The target is an AraC family transcriptional regulator from Lactobacillus.

Target sequence: MIEKTIYDNHQKILVDLLTEISSHYQTISLDQLANRYGYTKQYLSSLIKKISGQTFIELRTRKRMEQAKYLLASSDYSIAEICNLVGIRNLNSFYTKFKKQYHMMPNDYRKKSYLSDHFL

Starting nanobody, numbered sequentially along the chain: EVQLVESGGGLVQPGGSLRLSCTASGMTSGIEFMGWYRQAPGNQRELAATILLPDLTFYADSVKGRFTISRDKNTVYLQMNSLKPEDTAVYYCHLFVPSRSGGGIDYWGQGTQVTVSS

Modelled complex:
């Protein structure tokens, strides 16, 4: 919880911005955030890199892959459907990013999740 | 003035665990970002973990799944499990206070040595 002592506008804006990135990873762009919160794109880009160690694009991709992993384990959506649901338009890019983050292909992950849940 | 006091480093065998803590004092208000960096001999200091919000944490790929960052008010913790020789480094507590006009101020602890050796 963020206590309201004398919470200046800049601090509230940063909390709101970080919360929005965490919540709207599917569609949010750096341009939209900069415009909405009154920052330059350059400032936001550097701030995000500074505080998280990742670029905005890397952060968003990581969140999209986390949701994809969840959907692989919890649903019967096709890989193409999952790719679209998490906000990635290019299926080949999705496979590349998923393998980079989790070191296996999406269907292999799904098989492992199913076997682990049903045969333990 | 802002001061960061780390503790919890030491010598441990591979597979072991350590818990680092860092307490910040001298801060006046506002949101600030705390985290842990590390520097192995001959390397540049690198981000190991950062906590931006209670539910928004980030880890270097090399430590993900093994390290857990948490925070209680002015104290940040790094639980390090399944330690490997490559985790050997000086670990620095980091506090960043962003400014309204861009940039901000970095504060660093003195560092605590973690050595993982068989």
């Amino acid at each position: 919880m963020i206590e309201k002592t004398i919470y200046d506008n800049h601090q509230k804006i940063l909390v709101d911005l970080l919360t929005e990135i965490s919540s709207h990873y599917q569609t949010i762009s750096l341009d939209q955030l900069a415009n909405r919160y009154g920052y330059t794109k350059q400032y936001l880009s550097s701030l995000i890199k500074k505080i998280s160690g990742q670029t905005f694009i890397e952060l968003r991709t990581r969140k999209r892959m986390e949701q994809a992993k969840y959907l692989l384990a919890s649903s019967d959506y096709s890989i193409a459907e999952i790719c679209n649901l998490v906000g990635i338009r290019n299926l080949n890019s999705f496979y590349t990013k998923f393998k980079k983050q989790y070191h296996m292909m999406p269907n292999d992950y799904r098989k492992k999740s199913y076997l682990s849940d049903h045969f333990l | 003035e802002v001061q960061l006091v780390e503790s919890g480093g030491g010598l441990v065998q591979p597979g072991g665990s350590l818990r680092l803590s860092c307490t910040a004092s001298g801060m006046t208000s506002g949101i600030e970002f705390m985290g842990w960096y590390r520097q192995a001999p001959g390397n540049q200091r690198e981000l190991a973990a950062t906590i931006l919000l209670p539910d928004l944490t980030f880890y270097a790929d090399s430590v993900k799944g093994r390290f857990t960052i948490s925070r209680d008010k002015n104290t940040v913790y790094l639980q390090m499990n399944s330690l490997k020789p490559e985790d050997t480094a000086v670990y620095y507590c980091h506090l960043f206070v962003p400014s309204r006009s861009g940039g901000g101020i970095d504060y660093w602890g003195q560092g605590t040595q973690v050595t993982v050796s068989s």

The structures and outcomes described here come from a model, so they are plausible predictions that no measurement has verified.

What does L52V do in the binder's CDR2, where Leu52 rests against Leu18 and Ile51 of the target? It is predicted to improve binding greatly, and it is carried forward. Val52 meets target Val15 instead. In CDR1, binder Ile31 eases off target Gln11, while Glu32 gains Gln11 and Val15, and Phe33 gains Leu14. The shorter side chain probably lets that loop settle closer to the target helix.

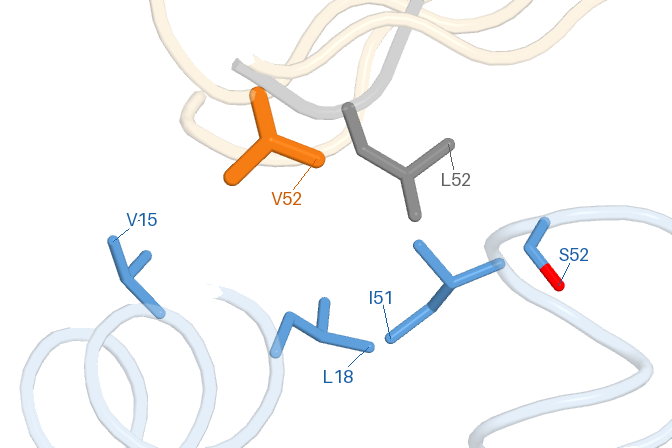
L52V beside target Val15, Leu18 and Ile51, with the old side chain gray, the new one orange and target residues blue. Each close-up shows one of several predicted models, with close polar atoms joined by dashes; the text goes by what most predictions agree on, which may be fewer bonds.

How do F96G, V97L and R100K fare together in CDR3? Binder Phe96 lies on target Leu47, Lys50 and Ile51, Val97 on Tyr7, and Arg100 on Ile6 and His10. The variant is far inferior by the score, and the model cannot place it reliably. Removing the phenylalanine ring gives up the most nonpolar surface, making it the leading suspect among the three.

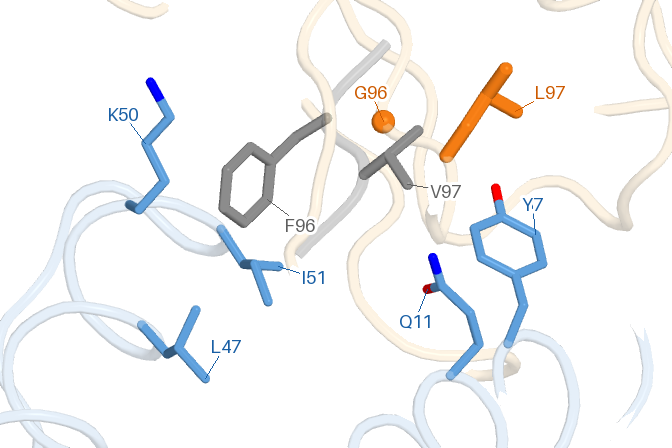
F96G and V97L overlaid on the earlier pose, near target Tyr7, Leu47, Lys50 and Ile51.

What about L56R, P98Y and G103N? In CDR2, binder Leu56 touches target Leu18. In CDR3, Pro98 sits against target His10, Gln11 and Leu14, and Gly103 grazes Tyr43 and Leu47. This is expected to be a much weaker binder. It docks elsewhere, with Arg56 forming salt bridges to target Asp76 and Glu81, Tyr98 against Ala80, Arg89 and Leu91, and Asn103 hydrogen bonded to Asn90. Added bulk and charge may not fit the original site.

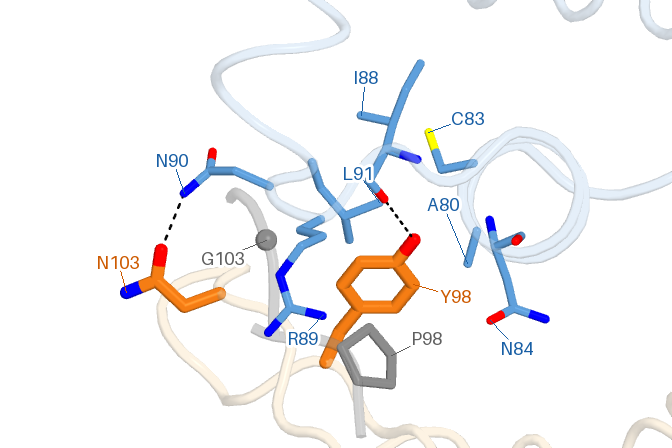
P98Y and G103N near target Ala80, Arg89, Asn90 and Leu91, with the old binder overlaid on the new pose.

What happens with P98S alone, replacing the ring that meets target His10, Gln11 and Leu14? It is predicted to destabilize the complex severely. Ser98 keeps only His10 and the binder shifts, making some new contacts but pulling Glu32 off target Gln11 and Val15. Proline likely supplies both a compact nonpolar surface and a stiff loop.

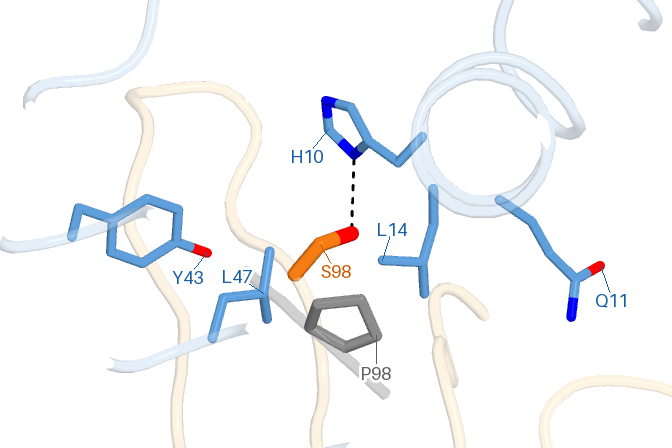
P98S with target His10, Gln11 and Leu14.

Next door, binder Ser99 hydrogen bonds through its backbone to target Tyr43, so what does S99A do? Predicted binding is essentially unchanged, and the serine stays. Alanine makes the same bond, as one would expect of a contact that needs no side chain.

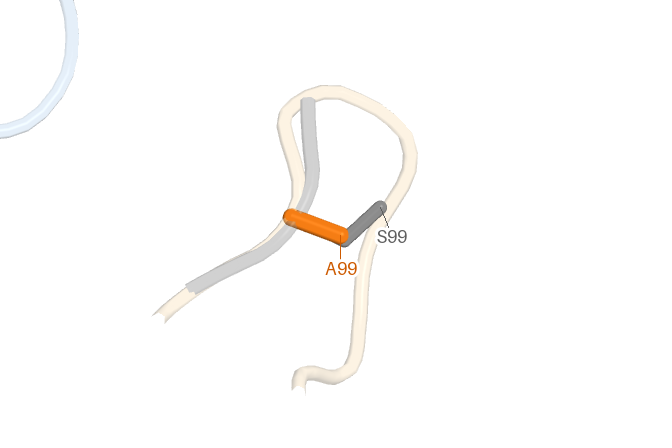
S99A, with no target residue close enough to be drawn.

How does the binder respond to M27I, F33L and F58A? Met27 in CDR1 only brushes target Tyr7, while Phe33 covers Gln11, Leu14, Val15 and Ile51, and Phe58 in CDR2 covers Ser52 and Leu59. The changes are predicted to impair binding sharply, and no dependable pose emerges. Losing two aromatic rings plausibly leaves too little hydrophobic contact, though their separate costs are unknown.

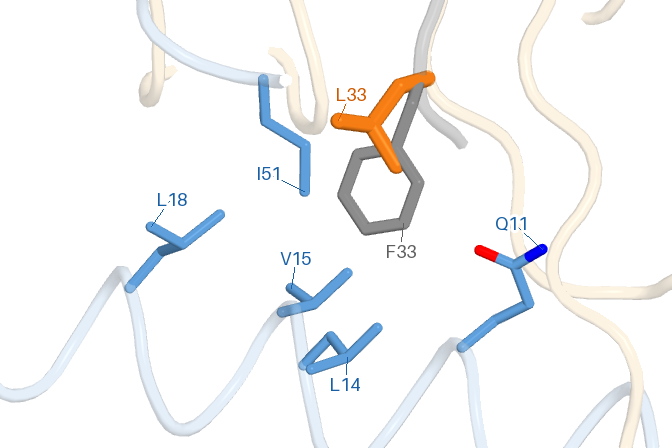
F33L overlaid on the earlier pose, among target Gln11, Leu14, Val15 and Ile51.

What does R100K do by itself, where the binder's arginine leans on target Ile6 and His10? The score rates the two about equal, and Arg100 remains. Lysine still reaches His10, so the Ile6 contact seems dispensable. This also points toward the other two changes as the trouble in round two.

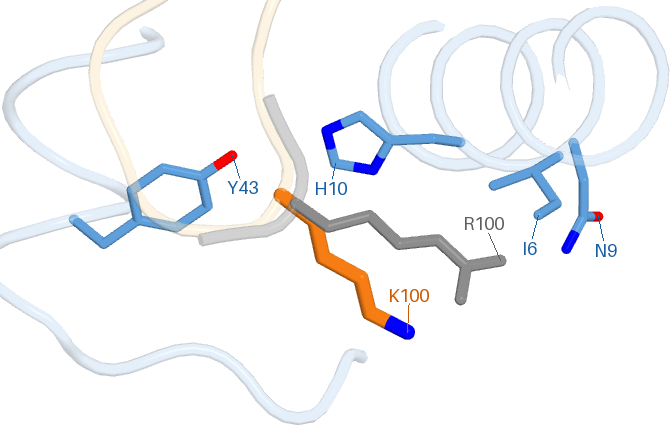
R100K beside target Ile6 and His10.

What comes of S29F, G30S and G102R? In CDR1, binder Ser29 hydrogen bonds to target Asp8, and Gly30 skims Tyr7, Asp8 and Gln11. In CDR3, Gly102 hardly reaches target Tyr43. The variant is superior by the score and becomes the best design so far, with all three changes kept.

Phe29 now lies against target Tyr7, while Ser30 bonds to Asp8 through its side chain and to Asp8 and Gln11 through its backbone. Arg102 remains marginal. In the framework, binder Leu47 gains target Ser52, and binder Lys64 loses a salt bridge to Glu66. The CDR1 pair seems the likeliest source of the gain, adding aromatic contact while still satisfying Asp8, but the three act together here.

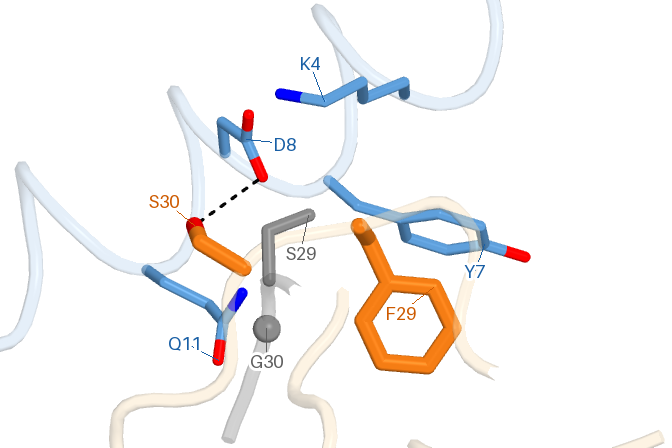
S29F and G30S beside target Tyr7, Asp8 and Gln11.

Where do S30H, S101I and D106Y lead? Binder Ser30 holds those bonds to target Asp8 and Gln11, while in CDR3 Ser101 grazes Tyr43 and Asp106 forms a salt bridge with Lys50. The result is expected to be a far weaker binder, with no trustworthy placement. Histidine may crowd the serine's site, and tyrosine cannot supply the charge that paired with Lys50.

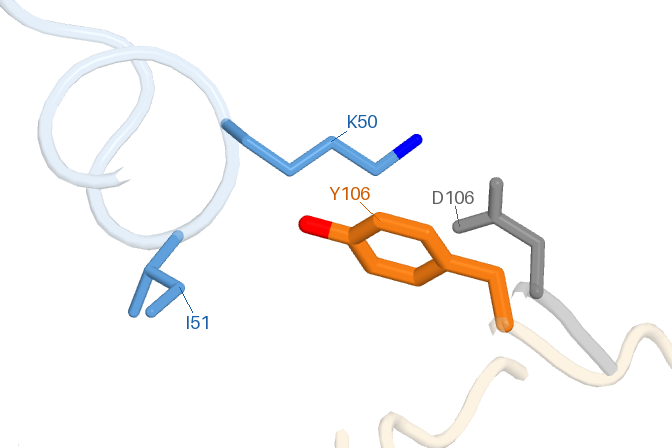
D106Y overlaid on the earlier pose, near target Lys50 and Ile51.

And the chemically modest F29Y, S30T and F33Y? These alter the binder's contacts with target Tyr7, with Asp8 and Gln11, and with the patch around Leu14, Val15 and Ile51, respectively. They are predicted to destabilize the complex greatly, leaving its arrangement uncertain. Each adds just a hydroxyl or a methyl, which suggests that at least one site has little spare room.

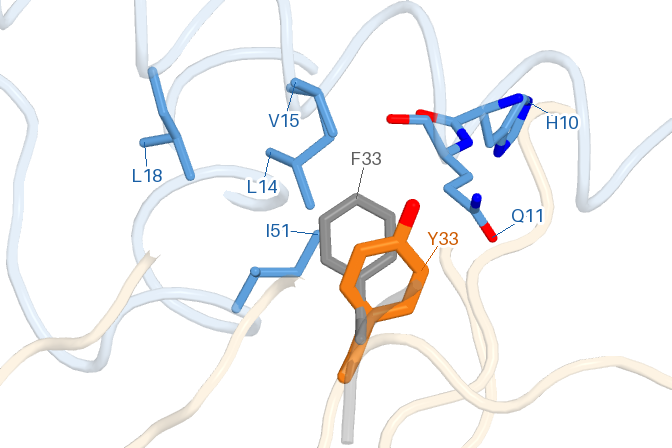
F33Y among target Gln11, Leu14, Val15 and Ile51.

What is the effect of F33W, V52A and S99D? Binder Phe33 and Val52 share target Val15, and Ser99 now bonds to Tyr43 through both backbone and side chain. By the score this variant is much inferior, and it finds no convincing pose. Tryptophan may be too large, alanine too small, or aspartate costly to bury; the round cannot separate these.

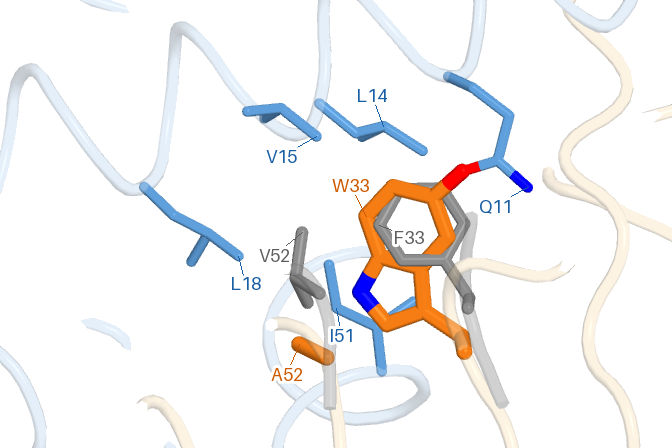
F33W and V52A near target Leu14, Val15, Leu18 and Ile51.

How about L53S, F58W and R100E? In CDR2, binder Leu53 touches target Val15, and Phe58 touches Ser52 and Leu59. Arg100 rests on target His10 and bonds to the backbone of Tyr37. The set is predicted to impair binding heavily, and the model settles on no clear pose. The bigger ring at 58 or the reversed charge at 100 could be responsible, as could the lost leucine.

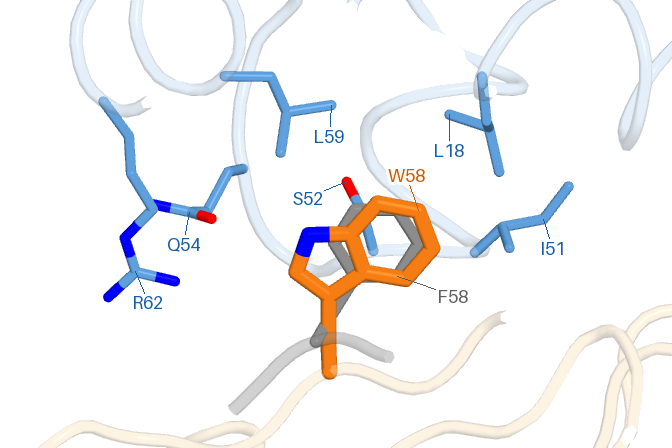
F58W near target Ile51, Ser52, Leu59 and Arg62.

What if L53S comes with E32N and V97I instead? Binder Leu53 and Glu32 both touch target Val15, Glu32 also lies on Gln11 and bonds to it through its backbone, and Val97 meets Tyr7. Expected binding holds about level, and none of the changes is kept. Asn32 and Ile97 reproduce the old contacts, Ser53 makes no lasting one, and binder Arg100 gains a bond to target Tyr39. Leu53 therefore looks dispensable, shifting suspicion in the previous round toward F58W and R100E.

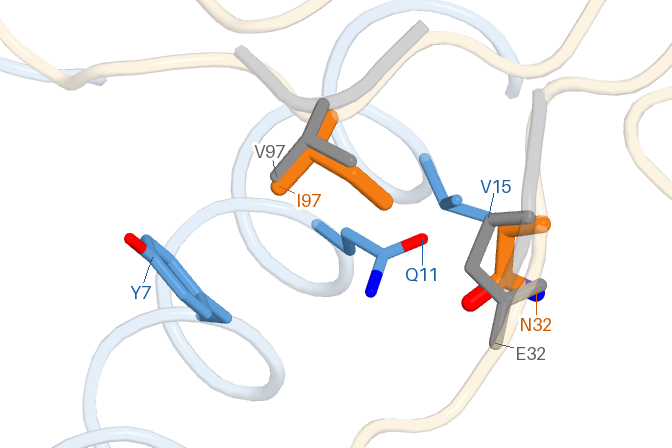
E32N and V97I with target Tyr7, Gln11 and Val15.

What does F29D do, putting an acid where the binder's ring meets target Tyr7? The design is expected to be a weaker binder. Asp29 turns to target Lys4, and binder Ser30 loses its backbone bond to Asp8. A negative charge near Asp8 may unsettle the loop, in addition to giving up the ring contact.

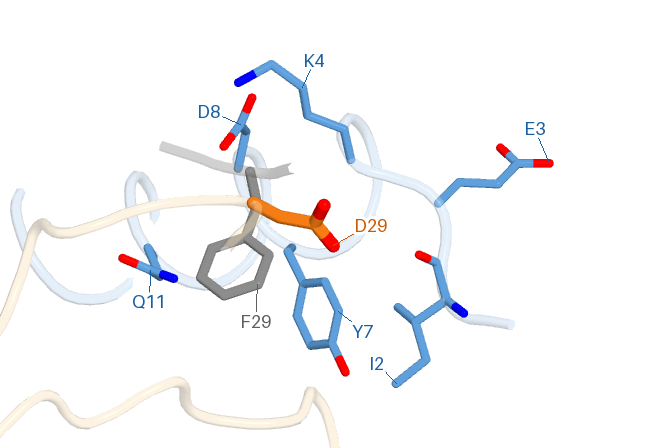
F29D near target Lys4, Tyr7 and Asp8.

How does R100P fare, given the arginine's contact with target His10 and its bond to the Tyr37 backbone? It is roughly neutral by the score and is not adopted. Pro100 lies against target Ile6 and His10, so a positive charge seems unnecessary here. A few contacts elsewhere lapse, including binder Phe29 with target Tyr7, suggesting that this ring contact alone does not explain the previous round.

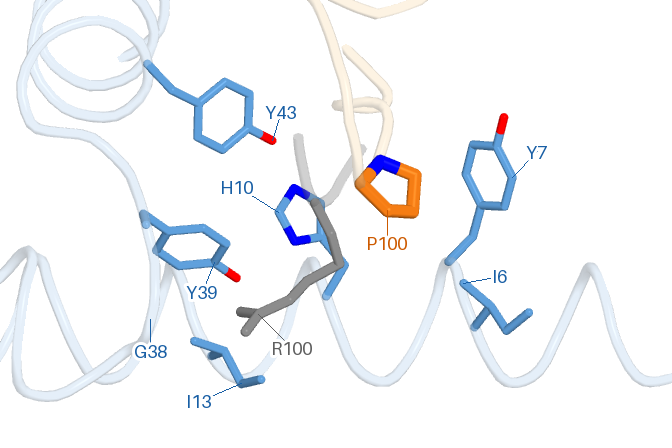
R100P beside target Ile6, His10 and Tyr39.

What follows from I31V, Y59L and F96G? Binder Ile31 in CDR1 and Tyr59 in CDR2 only brush target Gln11 and Gln54, respectively, whereas Phe96 spans target Leu47, Lys50 and Ile51. The complex is predicted to be strongly destabilized, with no reliable docking. Both variants containing F96G behave this way, which implicates the missing ring without isolating it.

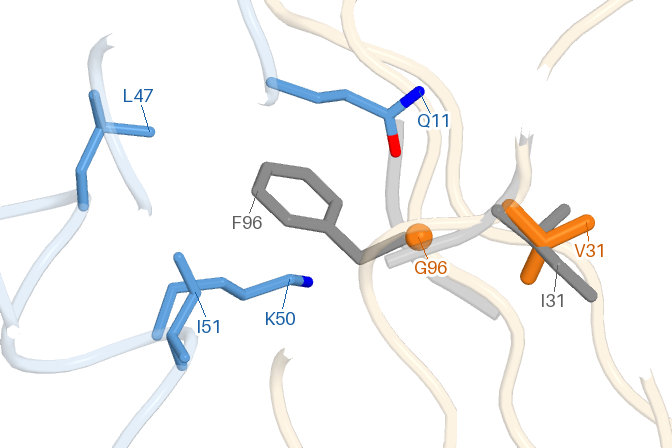
F96G and I31V overlaid on the earlier pose, near target Gln11, Leu47, Lys50 and Ile51.

How do S30T, F33G and S101Y play out? Binder Ser30 bonds to target Asp8 and Gln11, Phe33 fills the patch at Leu14, Val15 and Ile51, and Ser101 skims Tyr43. The variant is far inferior by the score. It adopts another pose, in which Thr30 has no persistent partner and Gly33 and Tyr101 merely graze target Thr19 and Arg36. Removing the ring probably takes away an anchor of the original pose.

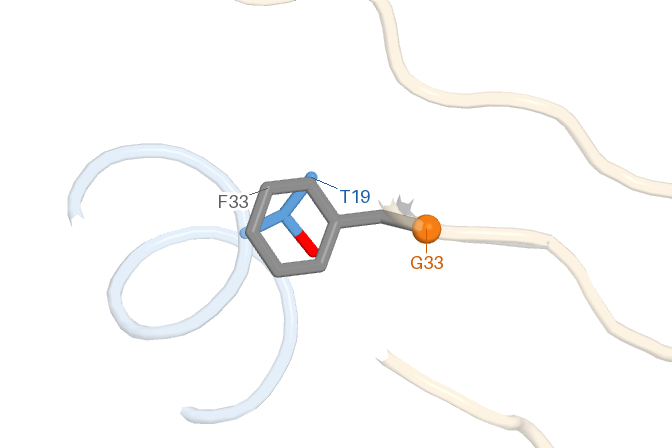
F33G near target Thr19, with the old binder overlaid on the new pose.

What does F33Y do alone, adding a hydroxyl to the binder ring that sits among target Gln11, Leu14, Val15 and Ile51? It is predicted to impair binding drastically, and no pose is credible. This single change could account for round ten. The patch likely offers the hydroxyl neither room nor a partner, and the leucine, tryptophan and glycine results are consistent with a close fit for phenylalanine.

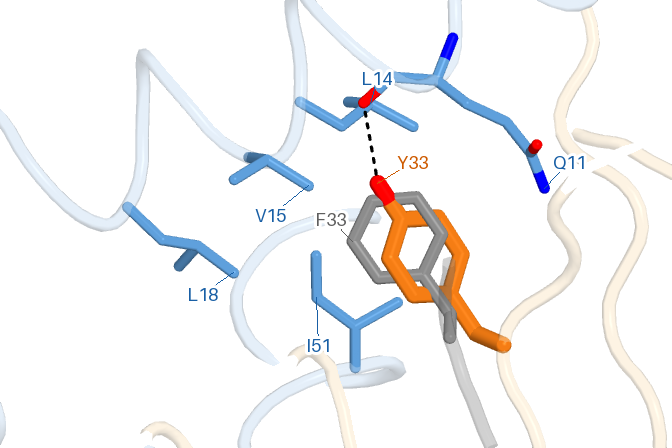
F33Y against target Gln11, Leu14, Val15, Leu18 and Ile51.

The best design overall comes from round eight and carries L52V, S29F, G30S and G102R. It is expected to be a much stronger binder than the start, and its interface is modelled with confidence.

Final sequence: EVQLVESGGGLVQPGGSLRLSCTASGMTFSIEFMGWYRQAPGNQRELAATIVLPDLTFYADSVKGRFTISRDKNTVYLQMNSLKPEDTAVYYCHLFVPSRSRGGIDYWGQGTQVTVSS

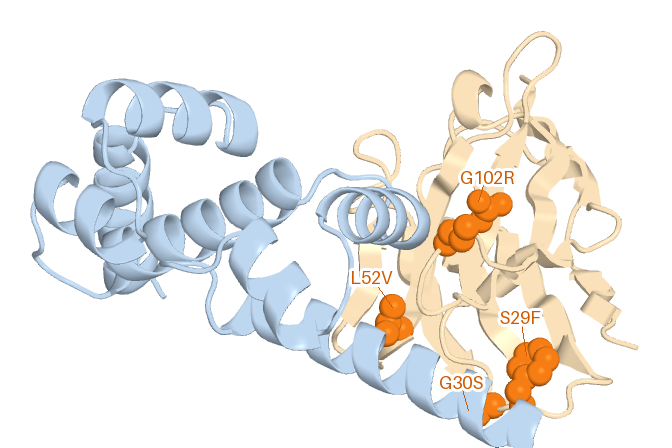
The whole final complex, with the target pale blue, the binder pale orange and side chains that differ from the start as orange spheres.

For this target, the predictions favor closely fitted nonpolar side chains over the helical surface around Leu14, Val15, Leu18 and Ile51. Single changes give the clearest guidance for the binder: phenylalanine rather than tyrosine at 33, valine rather than leucine at 52, and proline rather than serine at 98. Grouped changes also suggest keeping Phe96 against target Leu47, Lys50 and Ile51, and Phe58 against target Ser52 and Leu59.

Around that core, the model favors binder Phe29 beside target Tyr7, a small hydrogen-bonding Ser30 at Asp8 and Gln11, and, less certainly, Asp106 paired with Lys50. Binder positions 32, 53, 97, 99 and 100 each accept some substitution with little predicted effect. The predictions argue against an acid at 29, a polar group on the ring at 33, and shrinking or enlarging the aromatic side chains that carry the interface.